# Reading a nanobody interface on VirB7, one mutant at a time

## The target and its site

The target was VirB7, a putative lipoprotein of the bacterial type IV secretion system, a machine that moves DNA and proteins across the cell envelope. The sequence may cover only one domain.

Target sequence: MKKILMYLVATIALAGCATRQISADQAQPVPTDRVFAFNTAGDGASGQLVVTRDVGAVGGACPLALYIDGTLAAHLRRGESVTLTVPAGSRIVSASFAGKGLCKWGDESAHRREISHMVTAGNKTSIRLALAHDGLIQVSPTAF

The binder was a nanobody, a single antibody domain that usually grips its target with three loops, CDR1, CDR2 and CDR3.

Starting binder sequence: EVQLVESGGGLVQAGGSLRLSCVASGISISNKMMAWYRQPPGNERDWVATIASSIIFYADSVKGRFTVSRDNAKNTLYLQMNSLEPEDTATYYCWDFARDIWGQGTLVTVSS

Computed backbone of the complex, before any changes:
């Protein structure tokens, strides 16, 4: 009998992703009043970095603050995407929960997540922001 | 339907202790991000503590005095409040981060 397989399928469906990835083309742009830096090229070589936040109900009340090398770049709500012009080279891309009161939880470093990401001059690369099943932030490179 | 129900509030003298409970129904709180907030009379809700999996964050004003825990078998979140001060007087709410759902609250009054 296939009961175990049916339970695994049902368990996977019920466990569902905490959030679901969308492509930058399907996302809404971050409004300009929530883009704070990296909207123009500097003096050196630069590339484009596309950062897209997953859709889904989890964490919808809380924007994510996006940082590049410690500089606040944007606040992303679910289903939003931003394209930044970032200096070429190895960059630290990090995110934390943002907002006043409701989502400003203690020491930001406790819920901040970050990765090292290579930005190639003249090229476009992409980053996914997601929330894990436990509600914590995930930052990852993506082809989409 | 997801519901959160707080209980355990009451009147207590300064220096005393209370344990608040938040019983969840309609969702498992195991490994979920949950939080405690409080609303002092005439003021906005203030963050108290957040639990995510096994990591717990506390507001500075309650560190060392308050402890969050959860009992997955009872689907219940707890707030142990020790060394209570009059400034801790508030209605205490639990919050489900994922669905943005609040309980009805439980009143804690700390007398001097």
């Amino acid at each position: 009998m296939k009961k175990i397989l049916m339970y695994l399928v049902a368990t996977i469906a019920l466990a569902g992703c905490a959030t679901r990835q969308i492509s930058a083309d399907q996302a809404q742009p971050v409004p300009t009043d929530r883009v704070f830096a990296f909207n123009t090229a500097g003096d050196g070589a630069s590339g484009q970095l596309v950062v897209t936040r997953d859709v889904g109900a989890v964490g919808g009340a809380c924007p994510l603050a996006l940082y590049i090398d410690g500089t606040l770049a944007a606040h992303l709500r679910r289903g939003e995407s931003v394209t930044l012009t970032v200096p070429a080279g190895s960059r630290i891309v990090s995110a934390s929960f943002a907002g006043k009161g409701l989502c400003k939880w203690g020491d930001e470093s406790a819920h901040r997540r970050e990765i090292s990401h290579m930005v190639t001059a003249g090229n476009k690369t992409s980053i996914r922001l997601a929330l894990a099943h436990d509600g914590l932030i995930q930052v990852s490179p993506t082809a989409f | 339907e997801v519901q959160l129900v707080e209980s355990g509030g009451g009147l207590v003298q300064a220096g005393g202790s209370l344990r608040l409970s938040c019983v969840a129904s309609g969702i498992s709180i195991s490994n979920k991000m949950m939080a405690w907030y409080r609303q002092p009379p005439g003021n906005e809700r203030d963050w108290v503590a957040t639990i995510a999996s096994s990591i717990i964050f506390y507001a500075d004003s309650v560190k060392g005095r308050f402890t969050v825990s959860r009992d997955n078998a009872k689907n219940t979140l707890y707030l142990q409040m020790n060394s209570l001060e009059p400034e801790d007087t508030a209605t205490y709410y639990c919050w489900d981060f994922a669905r943005d759902i609040w309980g009805q609250g439980t009143l804690v009054t700390v007398s001097s």

Residues in both chains were numbered sequentially, without antibody numbering gaps. The site combined target loops around Val58 to Cys62 and Leu102 to Gly106, strand residues such as Phe97 and Leu131, and the short stretch from His133 to Leu136. Much of it was greasy, with target Trp105 at its heart, while His133 and Asp134 gave it a polar edge.

In the starting model, binder Phe97 in CDR3 filled the greasy part, touching target Val58, Gly59, Cys62, Phe97, Trp105, Leu131 and Gly135. Binder Trp95 (CDR3), Trp47 (framework), Met33 (CDR1) and Thr50 (CDR2) also met target Trp105. Framework Tyr37 hydrogen-bonded to target Leu102 and Trp105, and binder Phe57 in CDR2 rested on target Ala110.

Every structure and every binding outcome described here was computed; none was measured at the bench. Each mutant was compared with the template, meaning the best design up to that point.

## 1. N31D and T50S

For the mutant carrying N31D in CDR1 and T50S in CDR2, the predicted binding affinity declined, and the template stayed as it was. Asn31 had only grazed target His133 and Asp134, while Thr50 had rested on target Trp105. The model could not place the mutant reliably, so its new contacts could not be read. One possible reason is that Asp31 brought a negative charge close to target Asp134.

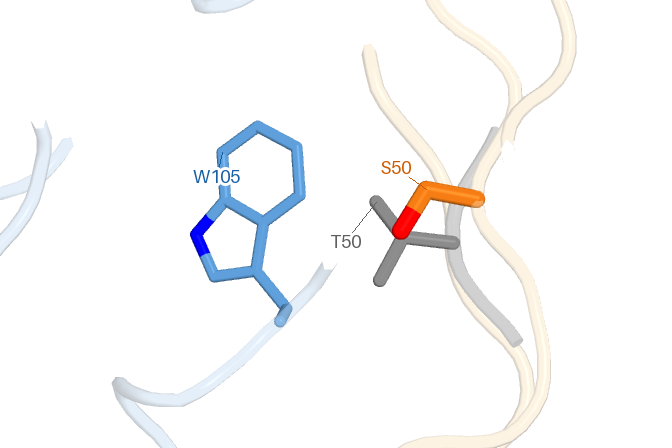
Close-up of T50S near target Trp105, with the old side chain in gray, the new one in orange and the target residue in blue. Here and below, any dashes link polar atoms that lie close in one sampled model; the discussion ignores those that don't recur across predictions.

## 2. K32F and M33L

The mutant with neighboring CDR1 mutations K32F and M33L showed a predicted gain in affinity and became the new template. Lys32 had made only slight contact with target His133 and Asp134; Phe32 lay against target Cys17 and His133. Leu33 kept the contact with target Trp105, exchanged Gly135 for Asp134, and paired backbone to backbone with His133. Phe97 and Ala98 of the binder also gained contact with His133. An aromatic ring probably suited His133 better than a flexible charged chain, though the two mutations were not separated.

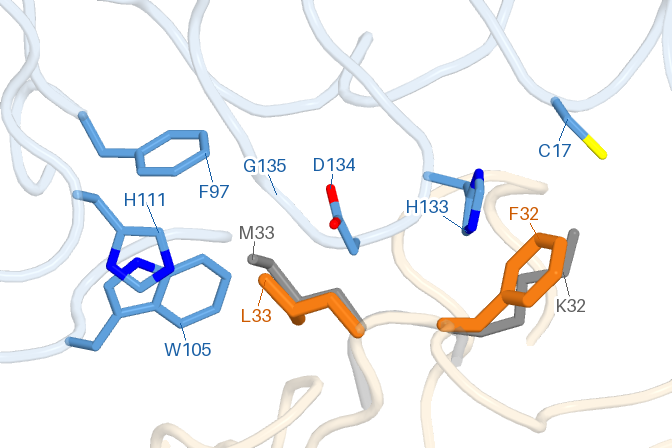
Close-up of K32F and M33L, with target Cys17, Trp105, His133 and Asp134 among the residues drawn.

## 3. F32L, F97I and D100W

Introducing F32L in CDR1 with F97I and D100W in CDR3 lowered predicted binding by a large margin, so the template was kept. Phe97 had filled the greasy pocket, Phe32 had covered target Cys17 and His133, and Asp100 had only grazed Leu102. No dependable placement emerged for the mutant. Two aromatic rings were lost at once, which may have left the site poorly filled.

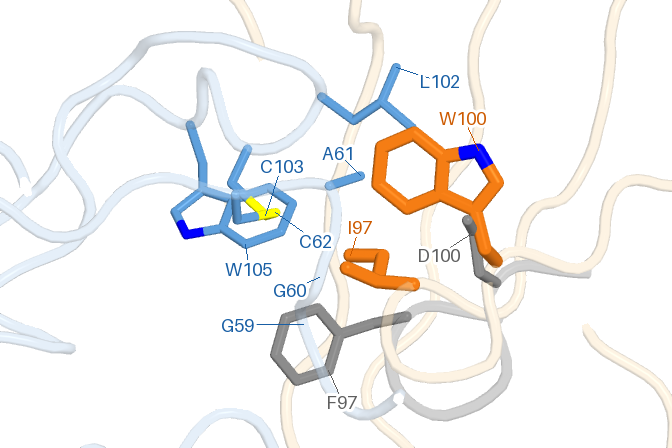
Close-up of F97I and D100W laid onto the earlier design's pose, near target Gly59, Cys62, Leu102 and Trp105.

## 4. N31W, F57Y and W95D

Predicted affinity after N31W, F57Y and W95D stood far below that of the template, which remained in place. Trp95 in CDR3 had covered target Leu102 and Trp105, and Phe57 had rested on Ala110 and His111. The mutant's pose was too uncertain to show what replaced them. Asp95 put a charge where a broad aromatic side chain had met greasy residues, a likely cost, but the other two mutations could have contributed.

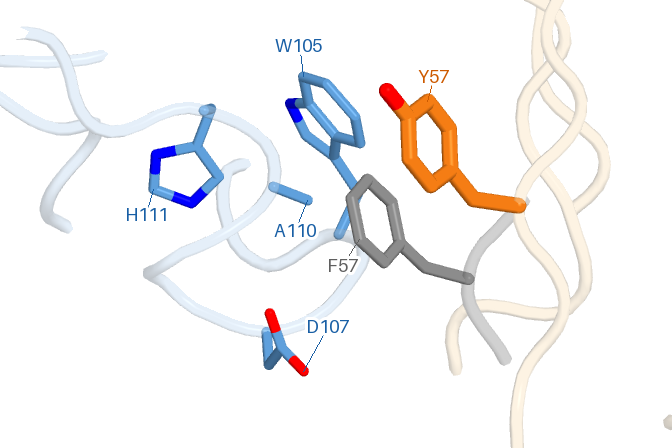
Close-up of F57Y, with target Trp105, Asp107, Ala110 and His111.

## 5. F32D, A52E and F57L

For the mutant with F32D in CDR1 and A52E and F57L in CDR2, the predicted binding affinity declined sharply, leaving the template unchanged. Ala52 had lightly touched target Asp134, Phe32 had lain against Cys17 and His133, and Phe57 had met Ala110 and His111. Again the model gave no trustworthy interface. Glu52 may have been repelled by the like charge of Asp134, but the result cannot be pinned on any one mutation.

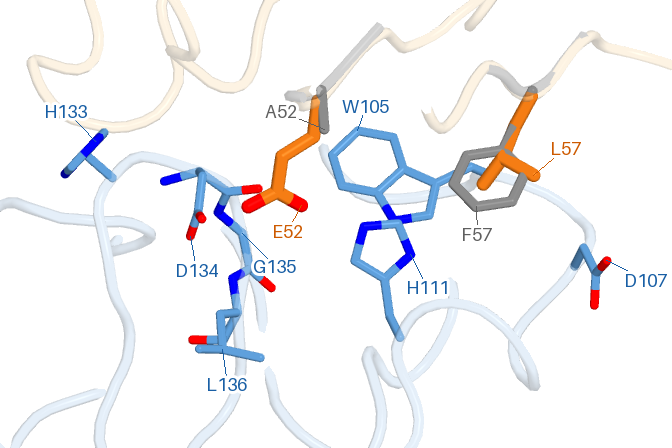
Close-up of A52E and F57L laid onto the earlier design's pose, with target His111, Asp134 and Leu136 among the residues drawn.

## 6. N31T, F57P and F97Y

The mutant combining N31T, F57P and F97Y came with a large predicted loss of affinity, and the template was retained. The mutations fell in CDR1, CDR2 and CDR3 respectively, so all three loops were disturbed. Phe97 had been the most deeply engaged of the three residues. Tyr97 kept the ring but added a polar hydroxyl, which may have been unwelcome among target Phe97, Trp105 and Leu131. With the pose unresolved, that remains a guess.

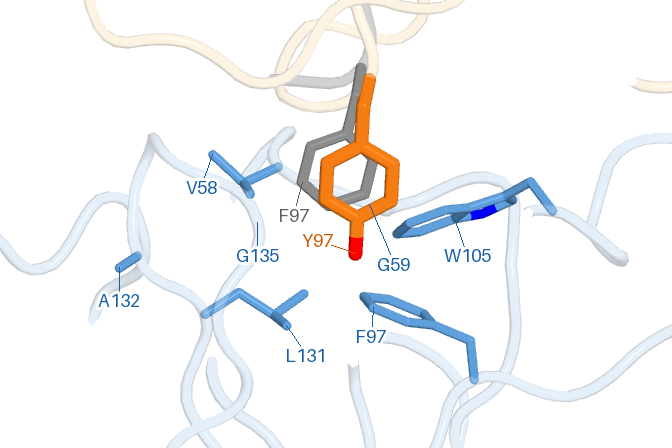
Close-up of F97Y, with target Val58, Phe97, Trp105 and Leu131 among the residues drawn.

## 7. N31Y, F32Q and F57W

Introducing N31Y and F32Q in CDR1 with F57W in CDR2 greatly lowered predicted binding, and the template did not change. Phe32 had contributed an aromatic face against target Cys17 and His133; Gln32 was polar and had no ring, a plausible weakness. Phe57 had sat on Ala110 and His111, where the larger Trp57 could not be placed with confidence. The three effects could not be told apart.

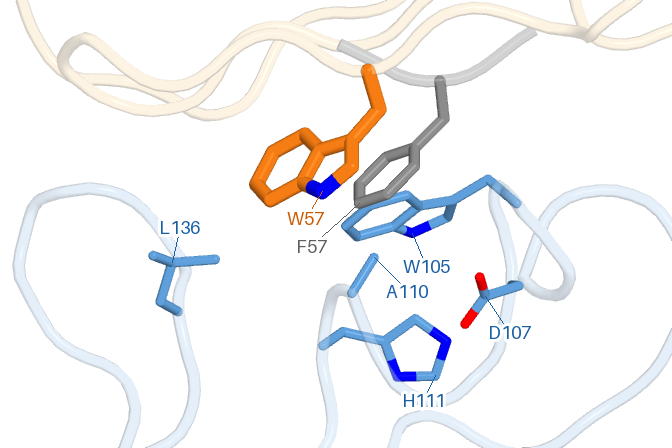
Close-up of F57W, with target Trp105, Ala110, His111 and Leu136 among the residues drawn.

## 8. S30E, T50N and I55R

Predicted affinity after S30E in CDR1 and T50N and I55R in CDR2 stood above that of the template, so all three mutations were carried forward. Ile55 had only grazed target Ala110. The Arg55 side chain hydrogen-bonded to the backbone of Asp134 and lay along Leu136. Asn50 made only light contact with Trp105 and His111, and residue 30 had no steady contact before or after. Arg55's long polar side chain probably helped, but no mutant tested it alone.

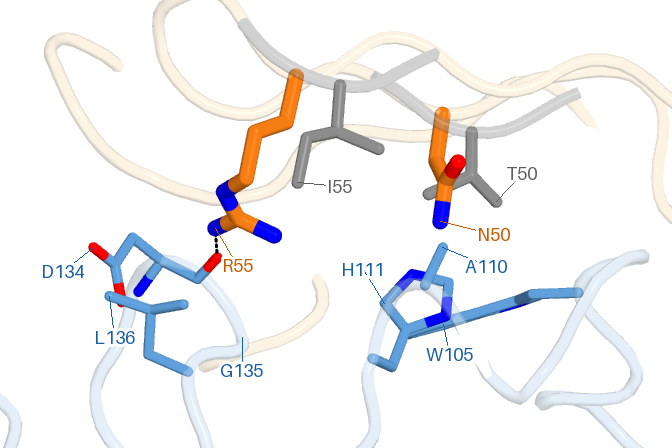
Close-up of T50N and I55R, with target Trp105, His111, Asp134 and Leu136 among the residues drawn.

## 9. F97R and R99K

For the mutant with CDR3 mutations F97R and R99K, the predicted binding affinity fell steeply, and the template was kept. Arg99 had made no steady contact, whereas Phe97 had touched target Gly59, Cys62, Phe97, Trp105, Leu131 and Gly135. The new interface could not be modelled reliably. Placing a charged arginine in that greasy pocket was the likelier problem.

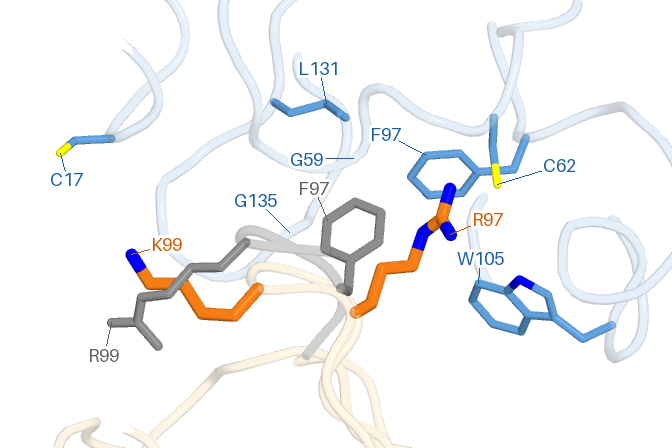
Close-up of F97R and R99K, with target Cys62, Phe97, Trp105 and Leu131 among the residues drawn.

## 10. F32K, L33K and N50T

The mutant with F32K, L33K and N50T showed a large predicted loss of affinity, so the template stood. Lys32 and Thr50 were the starting residues, now returned to a changed background; Lys33 was new. Leu33 had touched target Trp105 and Asp134 and paired through its backbone with His133. A charged chain beside Trp105 may have fitted poorly, but the uncertain pose left the contacts unreadable.

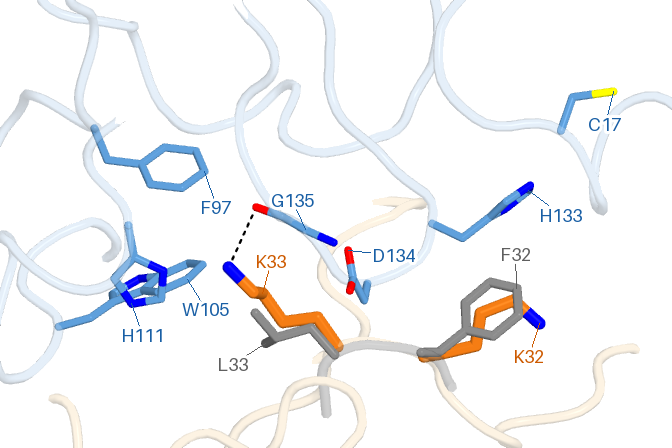
Close-up of F32K and L33K, with target Trp105, His133 and Asp134 among the residues drawn.

## 11. R55N, F57Y and F97L

Introducing R55N and F57Y in CDR2 with F97L in CDR3 lowered predicted binding by a wide margin, and none was carried forward. Arg55 had hydrogen-bonded to the backbone of target Asp134, and Phe97 had filled the greasy pocket. Asn55 was shorter and Leu97 lacked an aromatic ring, so both anchors may have weakened. The model offered no reliable pose to confirm this.

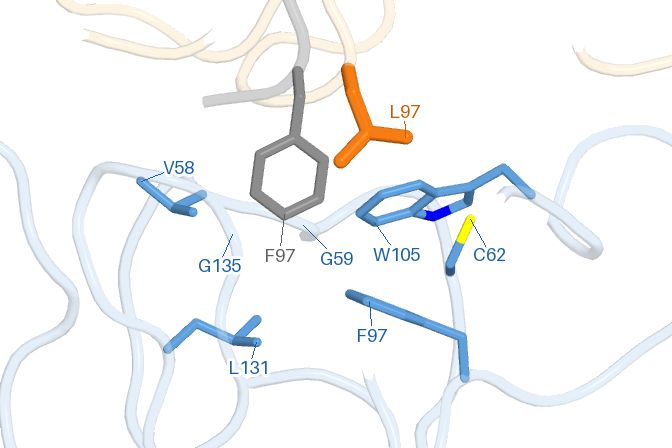
Close-up of F97L, with target Val58, Cys62, Phe97, Trp105 and Leu131 among the residues drawn.

## 12. L33H, N50I and W95I

Predicted affinity after L33H, N50I and W95I stood far below that of the template, which was retained. Leu33 and Trp95 had both met target Trp105, with Trp95 also reaching Leu102; Asn50 had made only light contact. Ile95 was greasy but much smaller than tryptophan and not aromatic, which may have left Trp105 less well covered. The interface itself stayed unresolved.

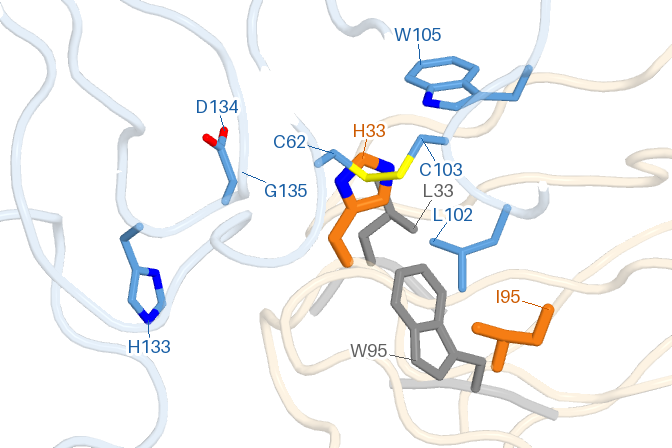
Close-up of L33H and W95I, with target Leu102, Trp105, His133 and Asp134 among the residues drawn.

## 13. F32L, L33K and F97W

For the mutant with F32L and L33K in CDR1 and F97W in CDR3, the predicted binding affinity dropped heavily, and the template survived. Trp97 was greasy and aromatic like Phe97, but bulkier, so the pocket may have had little room to spare. Phe32's contact with His133 and Leu33's with Trp105 were put at risk too. Without a confident placement, the causes could not be separated.

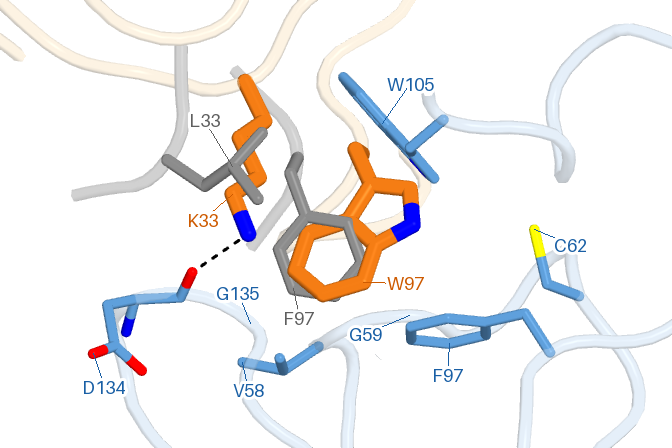
Close-up of L33K and F97W, with target Cys62, Phe97, Trp105 and Asp134 among the residues drawn.

## 14. L33N and W95K

The mutant pairing L33N in CDR1 with W95K in CDR3 came with a large predicted loss of affinity, leaving the template unchanged. Both original side chains had touched target Trp105, and Trp95 had also covered Leu102. Their replacements were polar or charged, a probable mismatch with these greasy surroundings. The model could not settle on a pose.

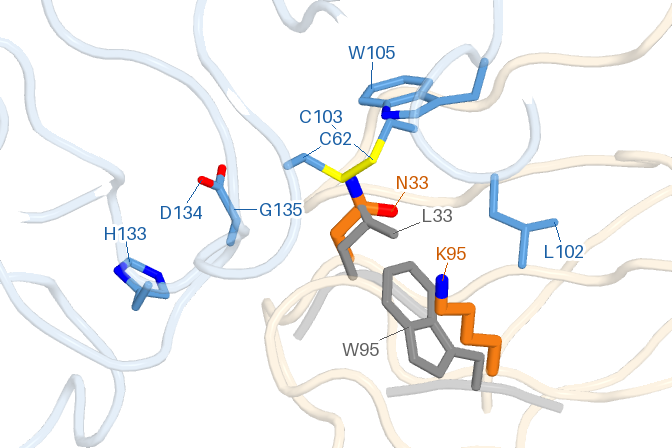
Close-up of L33N and W95K, with target Leu102, Trp105, His133 and Asp134 among the residues drawn.

## 15. N31K and L33F

Introducing N31K and L33F, both in CDR1, lowered predicted binding, though less drastically than many earlier mutants, and the template was kept. This interface could be read. Phe33 still touched target Trp105 and Asp134, added Gly135, and preserved the backbone pairing with His133. Asn31, however, had made a backbone hydrogen bond to His133 that Lys31 lacked, and Trp95 lost contact with Leu102. Those losses may have outweighed the extra contact from Phe33.

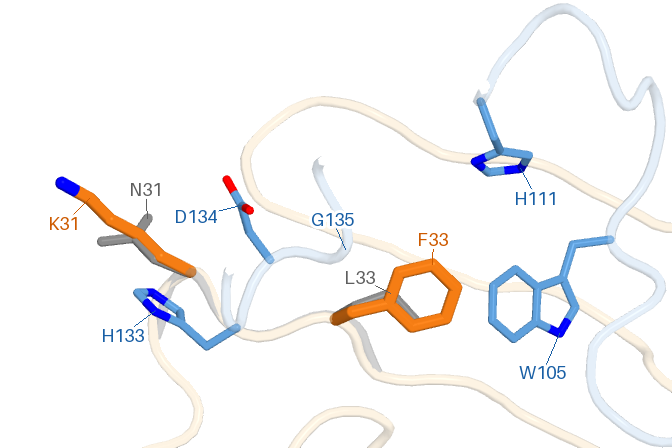
Close-up of N31K and L33F, with target Trp105, His133, Asp134 and Gly135 among the residues drawn.

## 16. F57L, R99Y and D100N

Predicted affinity after F57L in CDR2 and R99Y and D100N in CDR3 stood above that of the template, and the mutant replaced it. Leu57 kept target Ala110 but gave up His111. Residues 99 and 100 had previously made no steady contact; now Tyr99 touched Ala57, Val58 and His133 and hydrogen-bonded to His133, while Asn100 met Ala61. Asn31 switched its backbone bond from His133 to the backbone of Asp134. Tyrosine's mix of ring and hydroxyl plausibly suited this edge, but the mutations were only tested together.

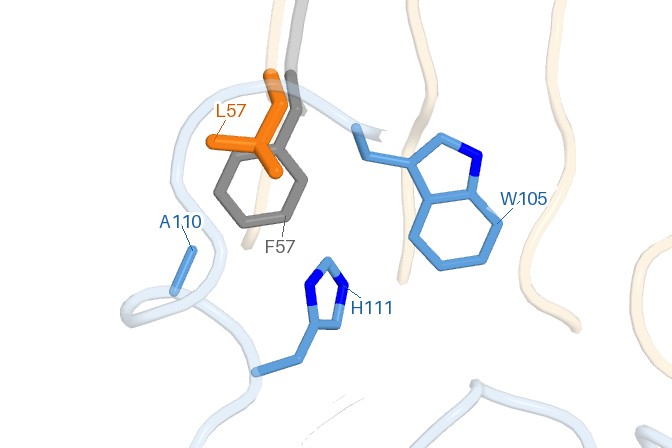
Close-up of F57L, with target Trp105, Ala110 and His111.

## 17. L33V, L57I and W95Y

For the mutant with L33V, L57I and W95Y, one mutation in each CDR, the predicted binding affinity declined greatly, so the template remained. Leu33 and Trp95 had met target Trp105, and Leu57 had touched Ala110. These were mild exchanges, yet no reliable pose resulted. Val33 and Tyr95 were smaller than the residues they replaced and may have covered Trp105 less fully.

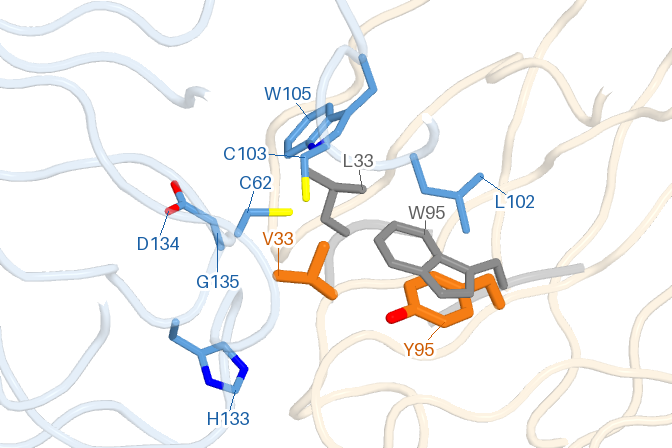
Close-up of L33V and W95Y, with target Leu102, Trp105, His133 and Asp134 among the residues drawn.

## 18. F32W and R55G

The mutant with F32W in CDR1 and R55G in CDR2 showed a predicted loss of affinity, and the template was not replaced. Trp32 still lay against target His133. Gly55, having no side chain, lost the hydrogen bond to the Asp134 backbone, and Asn31 lost its backbone bond there as well. New contacts from Leu33, Ser53 and Ser54 did not offset the decline. The missing arginine is the likelier reason, though Trp32 was not tested alone.

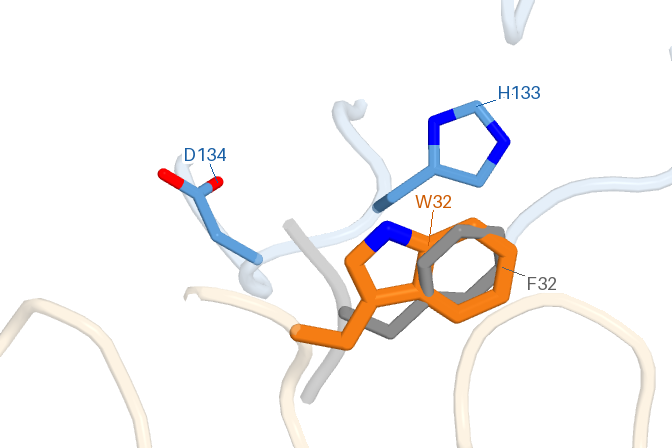
Close-up of F32W, with target His133 and Asp134.

## The best design

The strongest prediction belonged to the mutant with F57L, R99Y and D100N, built on the two earlier sets of gains. It ranked far above the starting design, and its interface was modelled with confidence.

Final binder sequence: EVQLVESGGGLVQAGGSLRLSCVASGISIENFLMAWYRQPPGNERDWVANIASSRILYADSVKGRFTVSRDNAKNTLYLQMNSLEPEDTATYYCWDFAYNIWGQGTLVTVSS

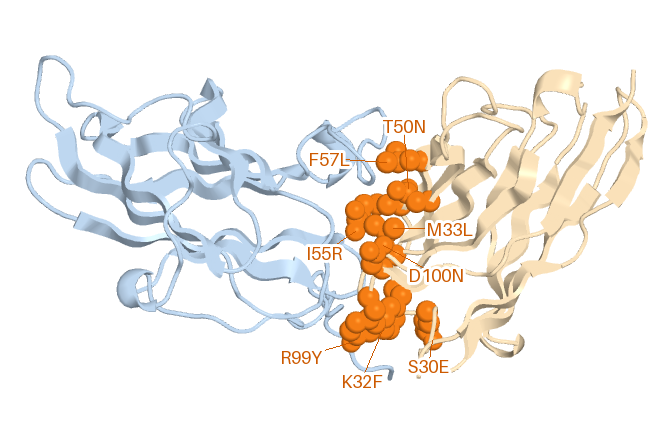
The whole final complex, with the target in pale blue, the binder in pale orange and the side chains that differ from the start as orange spheres.

## What this target wants from a binder

The predictions favored an aromatic center. Phe97 carried the greasy pocket, and every mutant that replaced it, whether with isoleucine, tyrosine, arginine, leucine or tryptophan, fell far behind, always alongside other mutations. Trp95 covered target Trp105 and Leu102, and its replacements fared just as badly, again never alone. Framework Tyr37, Trp47 and Trp102 supported the same region but were never varied.

In CDR1, position 33 favored leucine: polar or charged replacements and valine appeared in heavy losses, phenylalanine in a milder one. Position 32 favored an aromatic side chain against His133. Asn31 was best left alone, since its backbone bonds came and went with its neighbors.

At the polar edge, a long side chain able to hydrogen-bond, Arg55, looked useful near Asp134, while added negative charge there looked risky. Position 57 needed only a modest greasy contact with Ala110; leucine appeared in both a loss and a gain, so its own effect remained open. Tyr99 and Asn100 extended the contact toward Ala57, Val58, Ala61 and His133, but their separate shares were unknown. The predictions therefore favored keeping the aromatic center intact and looking for gains around its rim.